Scientist: The target is a DUF1273 family protein from Anaerotignum, possibly just one domain of it, and the binder is a 69-residue minibinder.

Target sequence: MKTKTCCFSGHRELYPKKIPLLEKELHKIIADCIEKGYRRFLCGGAKGFDFLAAKTLLAHQNTYPEIQLEIVFPYHYLPSMWKEIAAKANSLTYLSETYYPGCFYARNRYMVSQSHGIIYYLEKETGGTAYTVRCAKNSSLALFPITLSSESEW

Starting binder: MTEEEAVEIVEDLAEQLRKAGDDKEKQASVINEIYEFFFYHEDSPVLMELKKELKEEFLKEGIDFDDYS

Folding the sequences together gives this model.
Amino acid sequence: MKTKTCCFSGHRELYPKKIPLLEKELHKIIADCIEKGYRRFLCGGAKGFDFLAAKTLLAHQNTYPEIQLEIVFPYHYLPSMWKEIAAKANSLTYLSETYYPGCFYARNRYMVSQSHGIIYYLEKETGGTAYTVRCAKNSSLALFPITLSSESEW
Amino acid sequence: MTEEEAVEIVEDLAEQLRKAGDDKEKQASVINEIYEFFFYHEDSPVLMELKKELKEEFLKEGIDFDDYS
């Protein structure tokens, strides 16, 4: 039986005041995915949203020990920020032994190719998250968008 | 990889960005790779100074790396 798999995609720079709300929404949408049968979660090892998502997913393992966190890096290099989470992840995947041009986009395409759904946080139409979401739509992945109300606009 | 190798990679990426011209898809692709590569090397003062220099250079040309975060 194929493990129902979801990947994460989101911005690398997060506004600090939005992080608590984003974390709350991550908890809710991860729980929704688990209820829908998702058990394998792929995270790209990037700054910002990826880090927050991986941390939130690990917290859910305390309640749902059957879910799995896999971190997918484009080449064999572990950013220092990720050392603690990587030690707690169920799996680490390095897609290449060395850096090569385009490896970060290849990492994103790999995660989409392995997934049945995507949890994403997209505030701007530019950048790698927009590209990854387009790939997910073209591959007919189930979409789990996170949309935040902007308190700063009130 | 060594700091010198990382600097060479960033310089090659910067040149790719200069050559992209008005190709927005190529611009976005290269900027995304530059940004994530700098994250992988944020412990390097040499690479962080290079990041600052490149951000200033491209901002003068209307390209704000922070728009691609």

What is the site like?

Colleague: It is mostly loops, with aromatic target residues such as Tyr75, Tyr99 and Phe104 and charged ones such as Arg12, Glu13 and Lys47. The binder meets it mainly through its second helix. Every structure and outcome here is computed, not measured.

Scientist: Predict the consequence of E36Y for target engagement.

Colleague: Probably weaker engagement. Binder Glu36, in the second helix, forms salt bridges with target Arg12 and Arg107 and rests against Phe104. The variant cannot be placed reliably, so I can only suspect that the ring is too bulky.

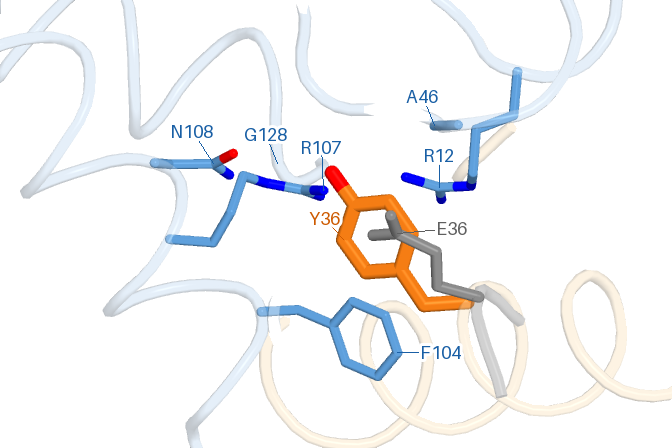
E36Y near target Arg12, Phe104 and Arg107, with the old side chain gray, the new one orange and target residues blue. Each close-up shows one of several predicted models, with close polar atoms joined by dashes; the description keeps to bonds found in a majority of the models.

Scientist: Can the E36L variant out-bind the starting design?

Colleague: No, it is predicted to tie. Leucine gives up the salt bridges but stays against target Phe104, while binder Phe37 gains contact with target Tyr75. The charge appears dispensable here, so we note that and keep glutamate.

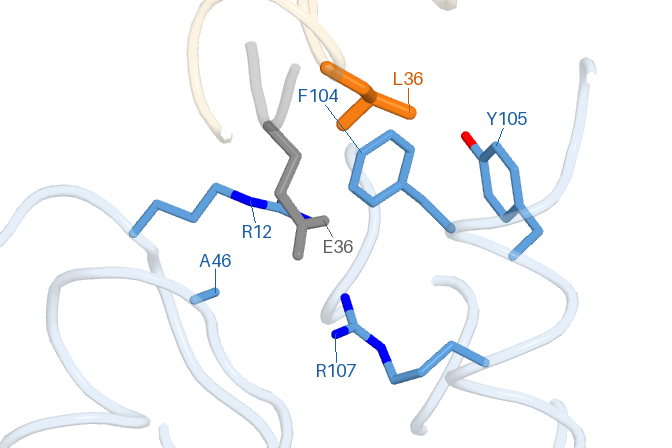
E36L near target Arg12, Phe104 and Arg107.

Scientist: Would you expect E33V to loosen the binder's hold?

Colleague: No, the predicted hold is about the same. Binder Glu33, on the same helix, hydrogen-bonds to target Tyr99 and the Gly102 backbone. Valine retains only the packing against Phe104, though a new hydrogen bond from binder Ser29 to target Tyr105 may compensate. We leave it aside.

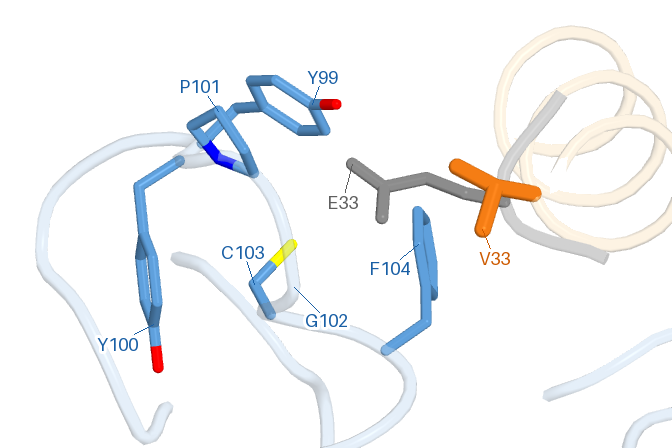
E33V near target Tyr99, Gly102 and Phe104.

Scientist: Say what I9Q does to the interaction.

Colleague: It is predicted to loosen it. Binder Ile9, in the first helix, lies against target Tyr99. The variant has no dependable pose, but a polar amide is plausibly a poorer partner for that ring.

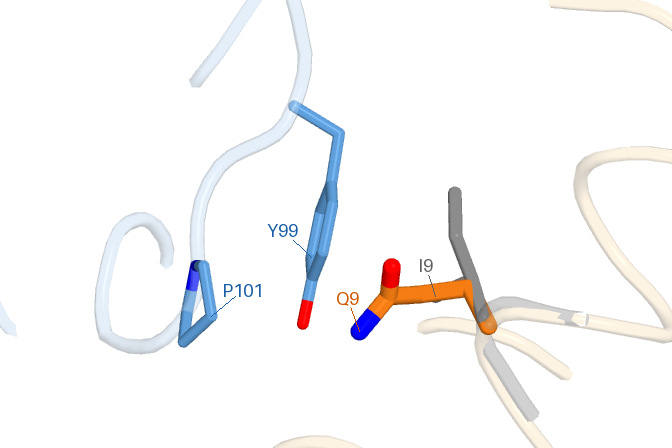
I9Q near target Tyr99 and Pro101.

Scientist: What do you predict for E33D?

Colleague: Probably stronger engagement, making this the best design so far. Aspartate keeps the hydrogen bonds to target Tyr99 and Gly102 with less packing, and binder Phe37 picks up target Tyr75. A shorter side chain may make the same bonds while giving up less freedom.

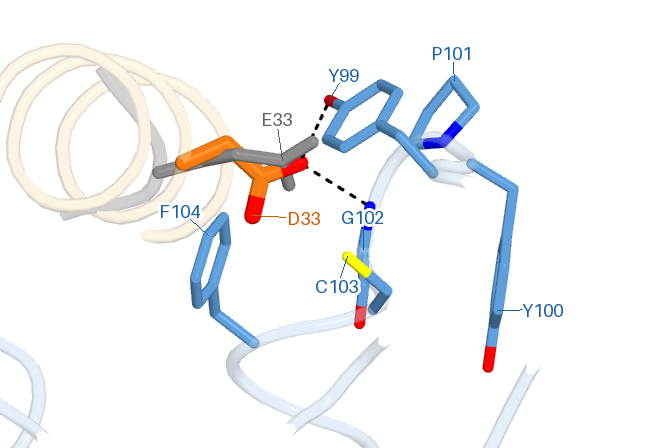
E33D near target Tyr99, Gly102 and Phe104.

Scientist: With Asp33 in place, can M1N out-bind the best design so far?

Colleague: No, it is predicted to fall short. Binder Met1, at the chain's start, only grazes target Tyr75 and Tyr99, and asparagine grazes just Tyr75. Such faint contacts do not really explain the drop.

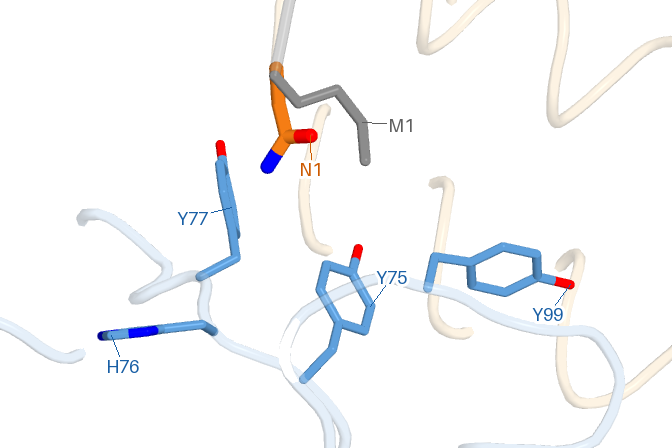
M1N near target Tyr75 and Tyr99.

Scientist: Would F37Y loosen the hold?

Colleague: Yes, the modelled hold loosens. Binder Phe37, in the second helix, packs against target Tyr75 and Tyr99, and tyrosine does too. The added hydroxyl finds no target partner and may simply not fit.

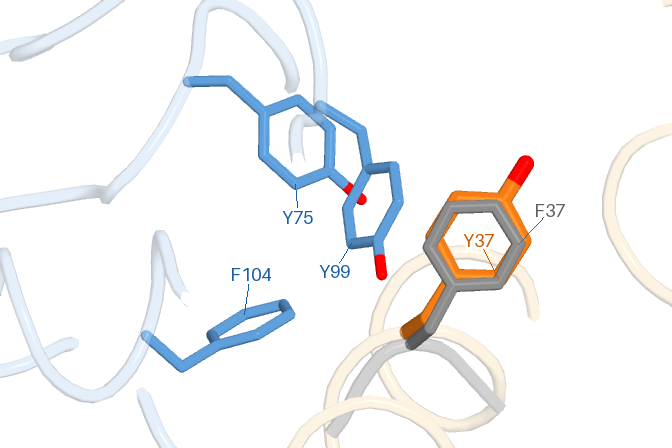
F37Y near target Tyr75, Tyr99 and Phe104.

Scientist: And what does F37W do?

Colleague: It is predicted to loosen the interaction. Tryptophan trades target Tyr75 for Phe104, and binder Asp33 loses its hydrogen bond to target Tyr99. Together with the tyrosine result, that suggests little room beyond a phenyl ring.

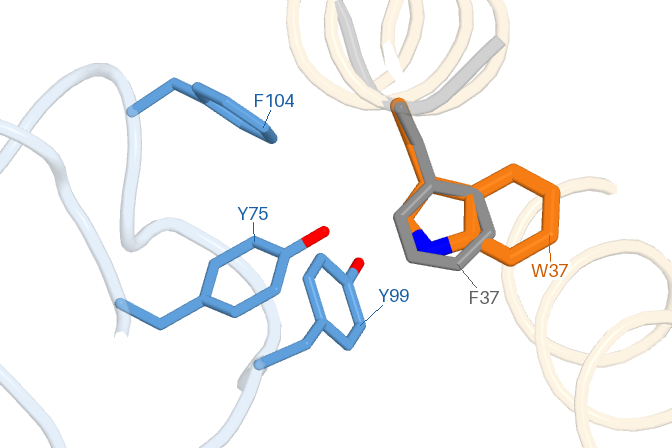
F37W near target Tyr75, Tyr99 and Phe104.

Scientist: Predict the effect of E36R.

Colleague: Probably much weaker engagement, with no trustworthy pose. The mutation puts a long, positive side chain where glutamate pairs with target Arg12 and Arg107, so repulsion and crowding are likely causes.

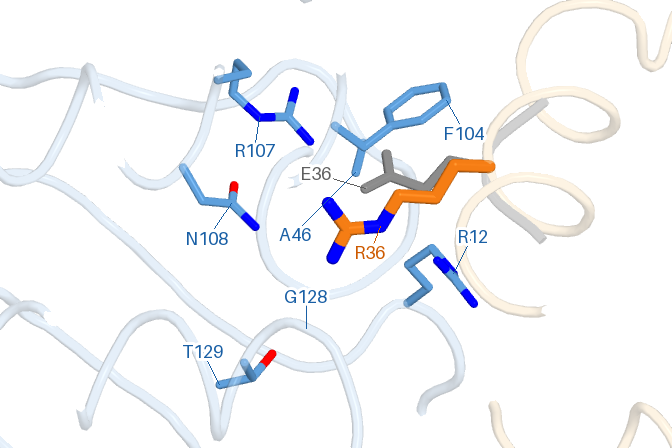
E36R near target Arg12, Phe104 and Arg107.

Scientist: Can Y35W+F39V+D43R beat the best design so far?

Colleague: No, it falls short in the prediction. In the second helix, Trp35 loses the tyrosine's hydrogen bond to target Glu13, and Val39 lacks the phenylalanine's packing on target Ala46, Pro79, Met81 and Trp82. In the next loop, binder Arg43 drops the aspartate's bond to target Ser80. No single mutation can be blamed.

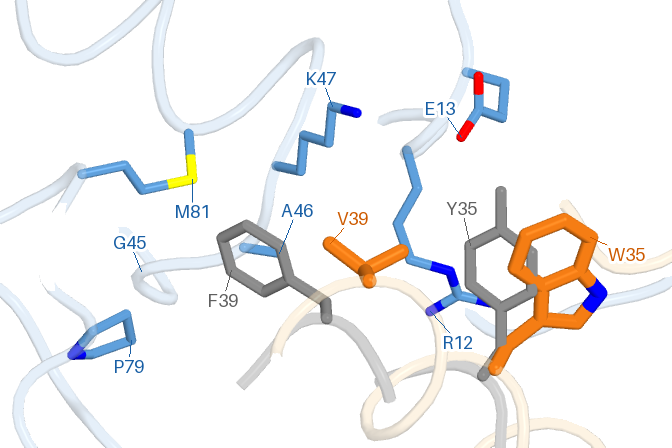
F39V and Y35W near target Arg12, Glu13, Lys47 and Pro79.

Scientist: Would you expect I9R+S29I+D67E to loosen the hold?

Colleague: Yes, it is expected to loosen greatly. The original binder residues touch target Tyr99, Tyr105 and Thr126, respectively. The variant's placement is too uncertain to separate the effects, though losing Ile9 echoes I9Q.

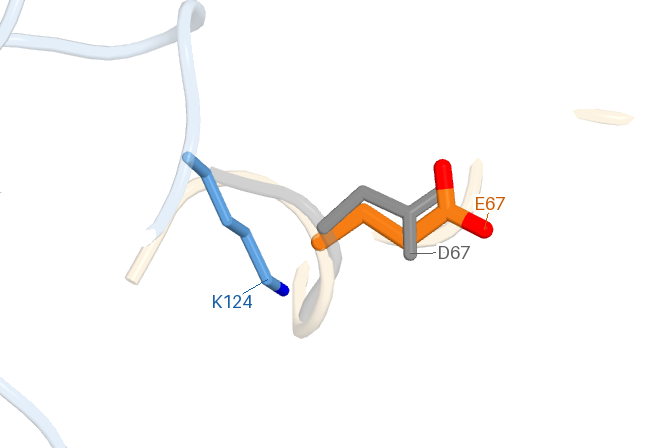
D67E near target Lys124.

Scientist: Say what Y35K does to the interaction.

Colleague: It is predicted to tighten it, and we carry it forward. Binder Tyr35 packs against target Arg12 and Glu13 and hydrogen-bonds to the latter, whereas lysine makes no lasting contact. The contacts don't explain the gain, although a positive charge near Glu13 might help.

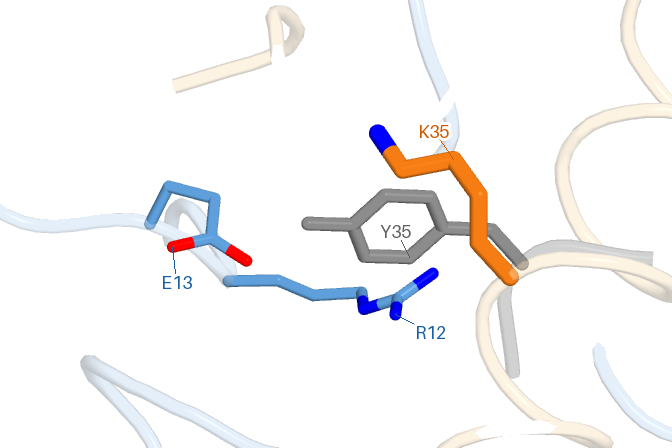
Y35K near target Arg12 and Glu13.

Scientist: What follows from adding S69D?

Colleague: Probably no change in engagement. The binder's last residue goes from brushing target His11 to forming a salt bridge with Arg12 and hydrogen bonds along that loop. Meanwhile binder Met1, Leu13 and Asp33 lose packing on target Tyr75 or Tyr99, perhaps cancelling the gain. Serine stays.

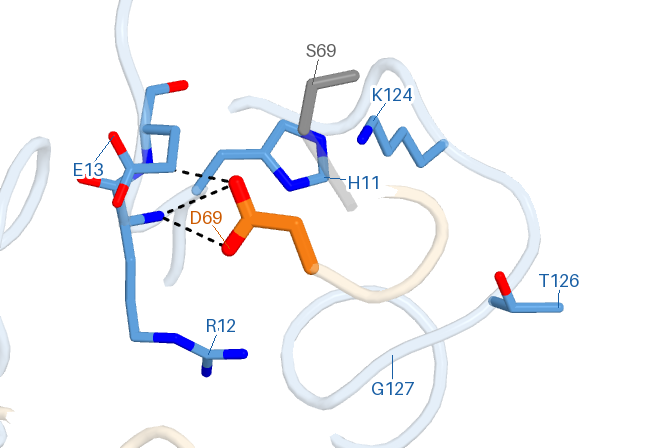
S69D near target His11, Arg12, Glu13 and Lys124, with the old binder laid onto the new pose.

Scientist: Can Q16W+E36Y+F37V out-bind the best design so far?

Colleague: No, it is predicted to fall far short, and its pose is unresolved. Binder Gln16, in the first helix, only skims target Pro101. The other mutations remove the glutamate facing target Arg107 and the ring against target Tyr75 and Tyr99. E36Y is unfavorable alone, but its share here is unknown.

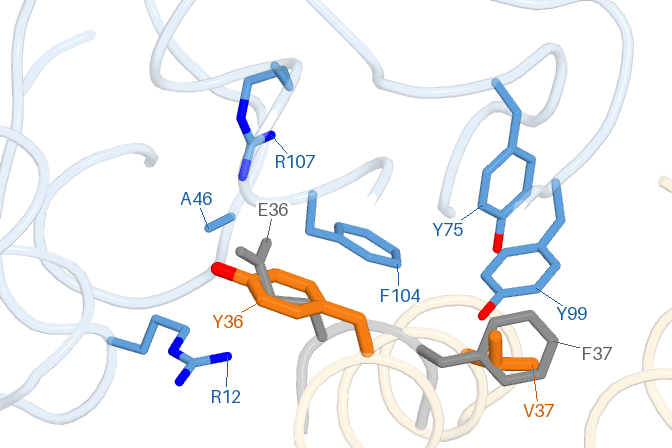
E36Y and F37V near target Tyr75, Tyr99, Phe104 and Arg107.

Scientist: Would Q16K+S29A+E56A loosen the hold?

Colleague: No, the computed hold tightens, and all three mutations stay. Binder Lys16 still skims target Pro101, Ala29 gives up the serine's contact with target Tyr105, and position 56, in the third helix, has no steady contact either way. Binder Phe37 gains target Phe104, and binder Phe39 shifts toward target Arg12 and Glu13. The helix may sit better, but no one mutation earns the credit.

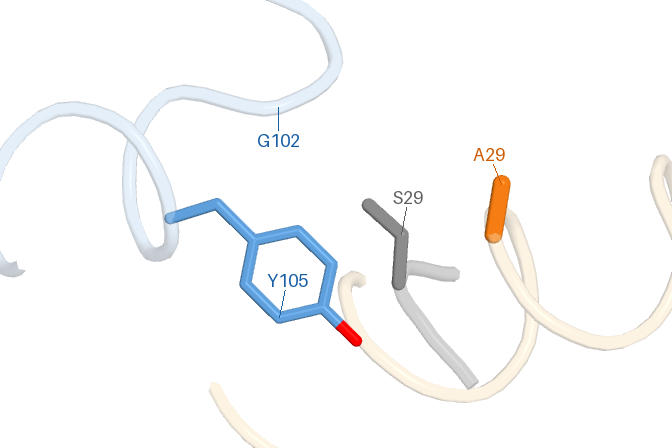
S29A near target Gly102 and Tyr105.

Scientist: On that design, what does E36M do?

Colleague: It is predicted to loosen the interaction sharply. Methionine replaces the salt bridge to target Arg12 with packing on Arg12 and Ala46, keeping Phe104, while binder Phe37 loses Phe104. Since leucine ties in the starting design, lost charge is probably not the whole story, and shape or the surrounding mutations may matter.

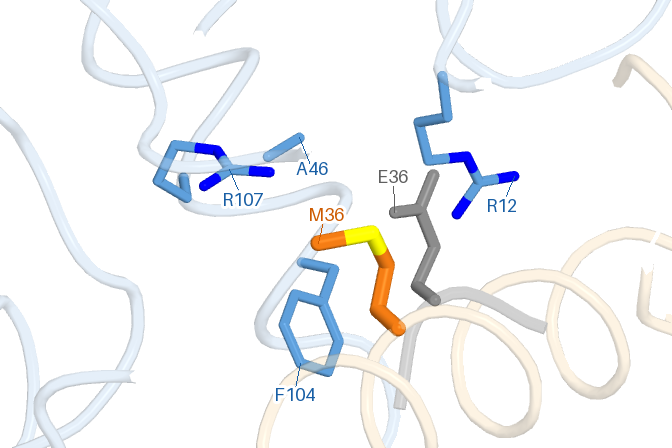
E36M near target Arg12, Ala46, Phe104 and Arg107.

Scientist: Predict the consequence of Y40W.

Colleague: Probably far weaker engagement. Binder Tyr40, late in the second helix, nestles among target Phe73, Pro74, Tyr75, Tyr77, Pro79 and Phe104, hydrogen-bonding to the backbone of Tyr75 and Tyr77. Tryptophan also reaches Gly45 and Ala46 but loses the Tyr75 bond. The pocket seems to suit tyrosine's size and hydroxyl.

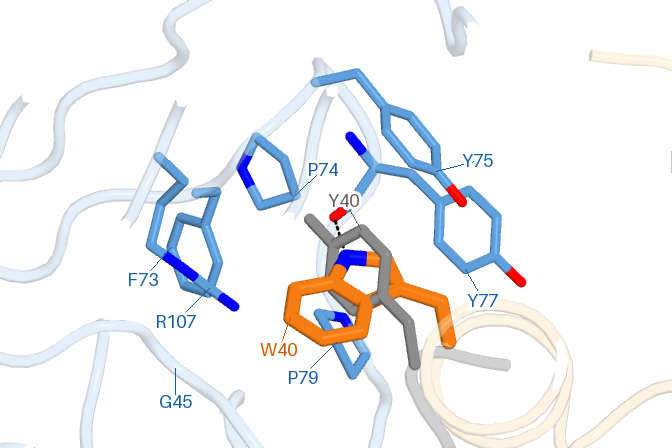
Y40W near target Phe73, Pro74, Tyr75, Tyr77 and Pro79.

Scientist: Can D43M outdo the best design so far?

Colleague: No, the prediction puts it far behind. Binder Asp43 hydrogen-bonds to target Tyr77 and to Ser80's side chain and backbone. Methionine, like arginine earlier, makes no stable contact. Binder Glu42 picks up bonds to those target residues, apparently without compensating, so a short hydrogen-bond acceptor seems to suit position 43.

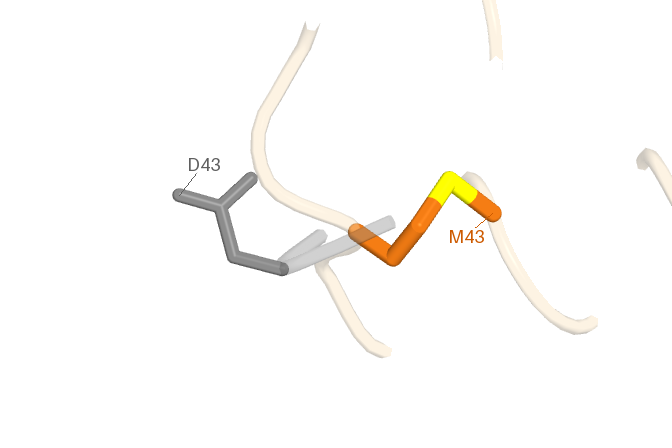
D43M with the old binder laid onto the new pose and no target residue close enough to be drawn.

Scientist: Would you expect V30I to loosen the hold?

Colleague: No, it is predicted to tighten it, so we keep it. Neither residue at this second-helix position touches the target consistently, so the contacts offer no explanation. The extra carbon might improve the binder's own packing.

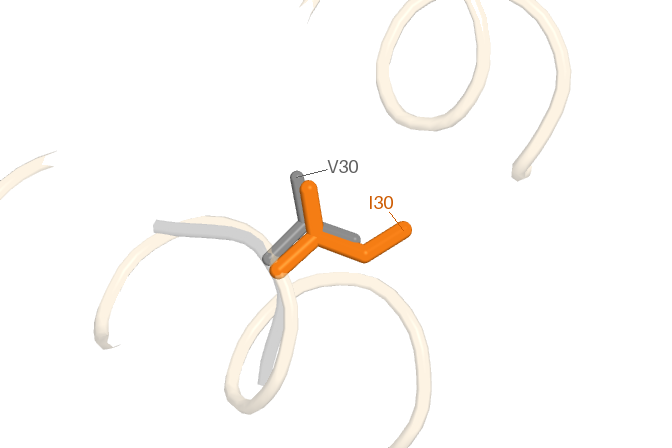
V30I, with no target residue close enough to be drawn.

Scientist: Which design comes out best overall?

Colleague: The one carrying Q16K+S29A+V30I+E33D+Y35K+E56A. It is predicted to bind far better than the start, with a confidently modelled interface.

Final binder: MTEEEAVEIVEDLAEKLRKAGDDKEKQAAIINDIKEFFFYHEDSPVLMELKKELKAEFLKEGIDFDDYS

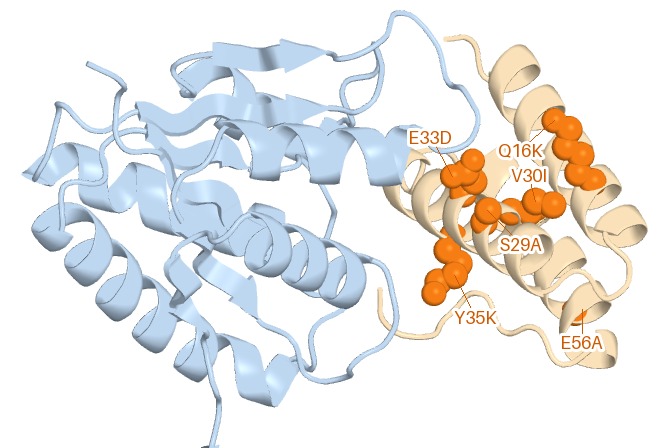
The whole final complex, with the target pale blue, the binder pale orange and side chains that differ from the start as orange spheres.

Scientist: So what does this target want from a binder?

Colleague: The predictions favor a helix with closely fitted aromatics: binder Tyr40 in the pocket running from target Phe73 to Pro79, and binder Phe37 against target Tyr75, Tyr99 and Phe104. Nonpolar binder Ile9 also covers Tyr99. Around these they favor acidic binder residues, with Asp33 bonding to target Tyr99 and Gly102, Glu36 pairing with target Arg12, and Asp43 holding target Tyr77 and Ser80. Binder Phe39 lies against target Arg12, Glu13 and Lys47, though it is never varied alone. Lysine at binder position 35 and isoleucine at 30 help without steady contact.

They disfavor larger rings at binder positions 37 and 40, polar residues at 9, asparagine at 1, methionine at 43, and tyrosine, arginine or methionine at 36. Extra contacts alone are not enough, and the favored changes leave the central aromatics in place while adjusting their surroundings.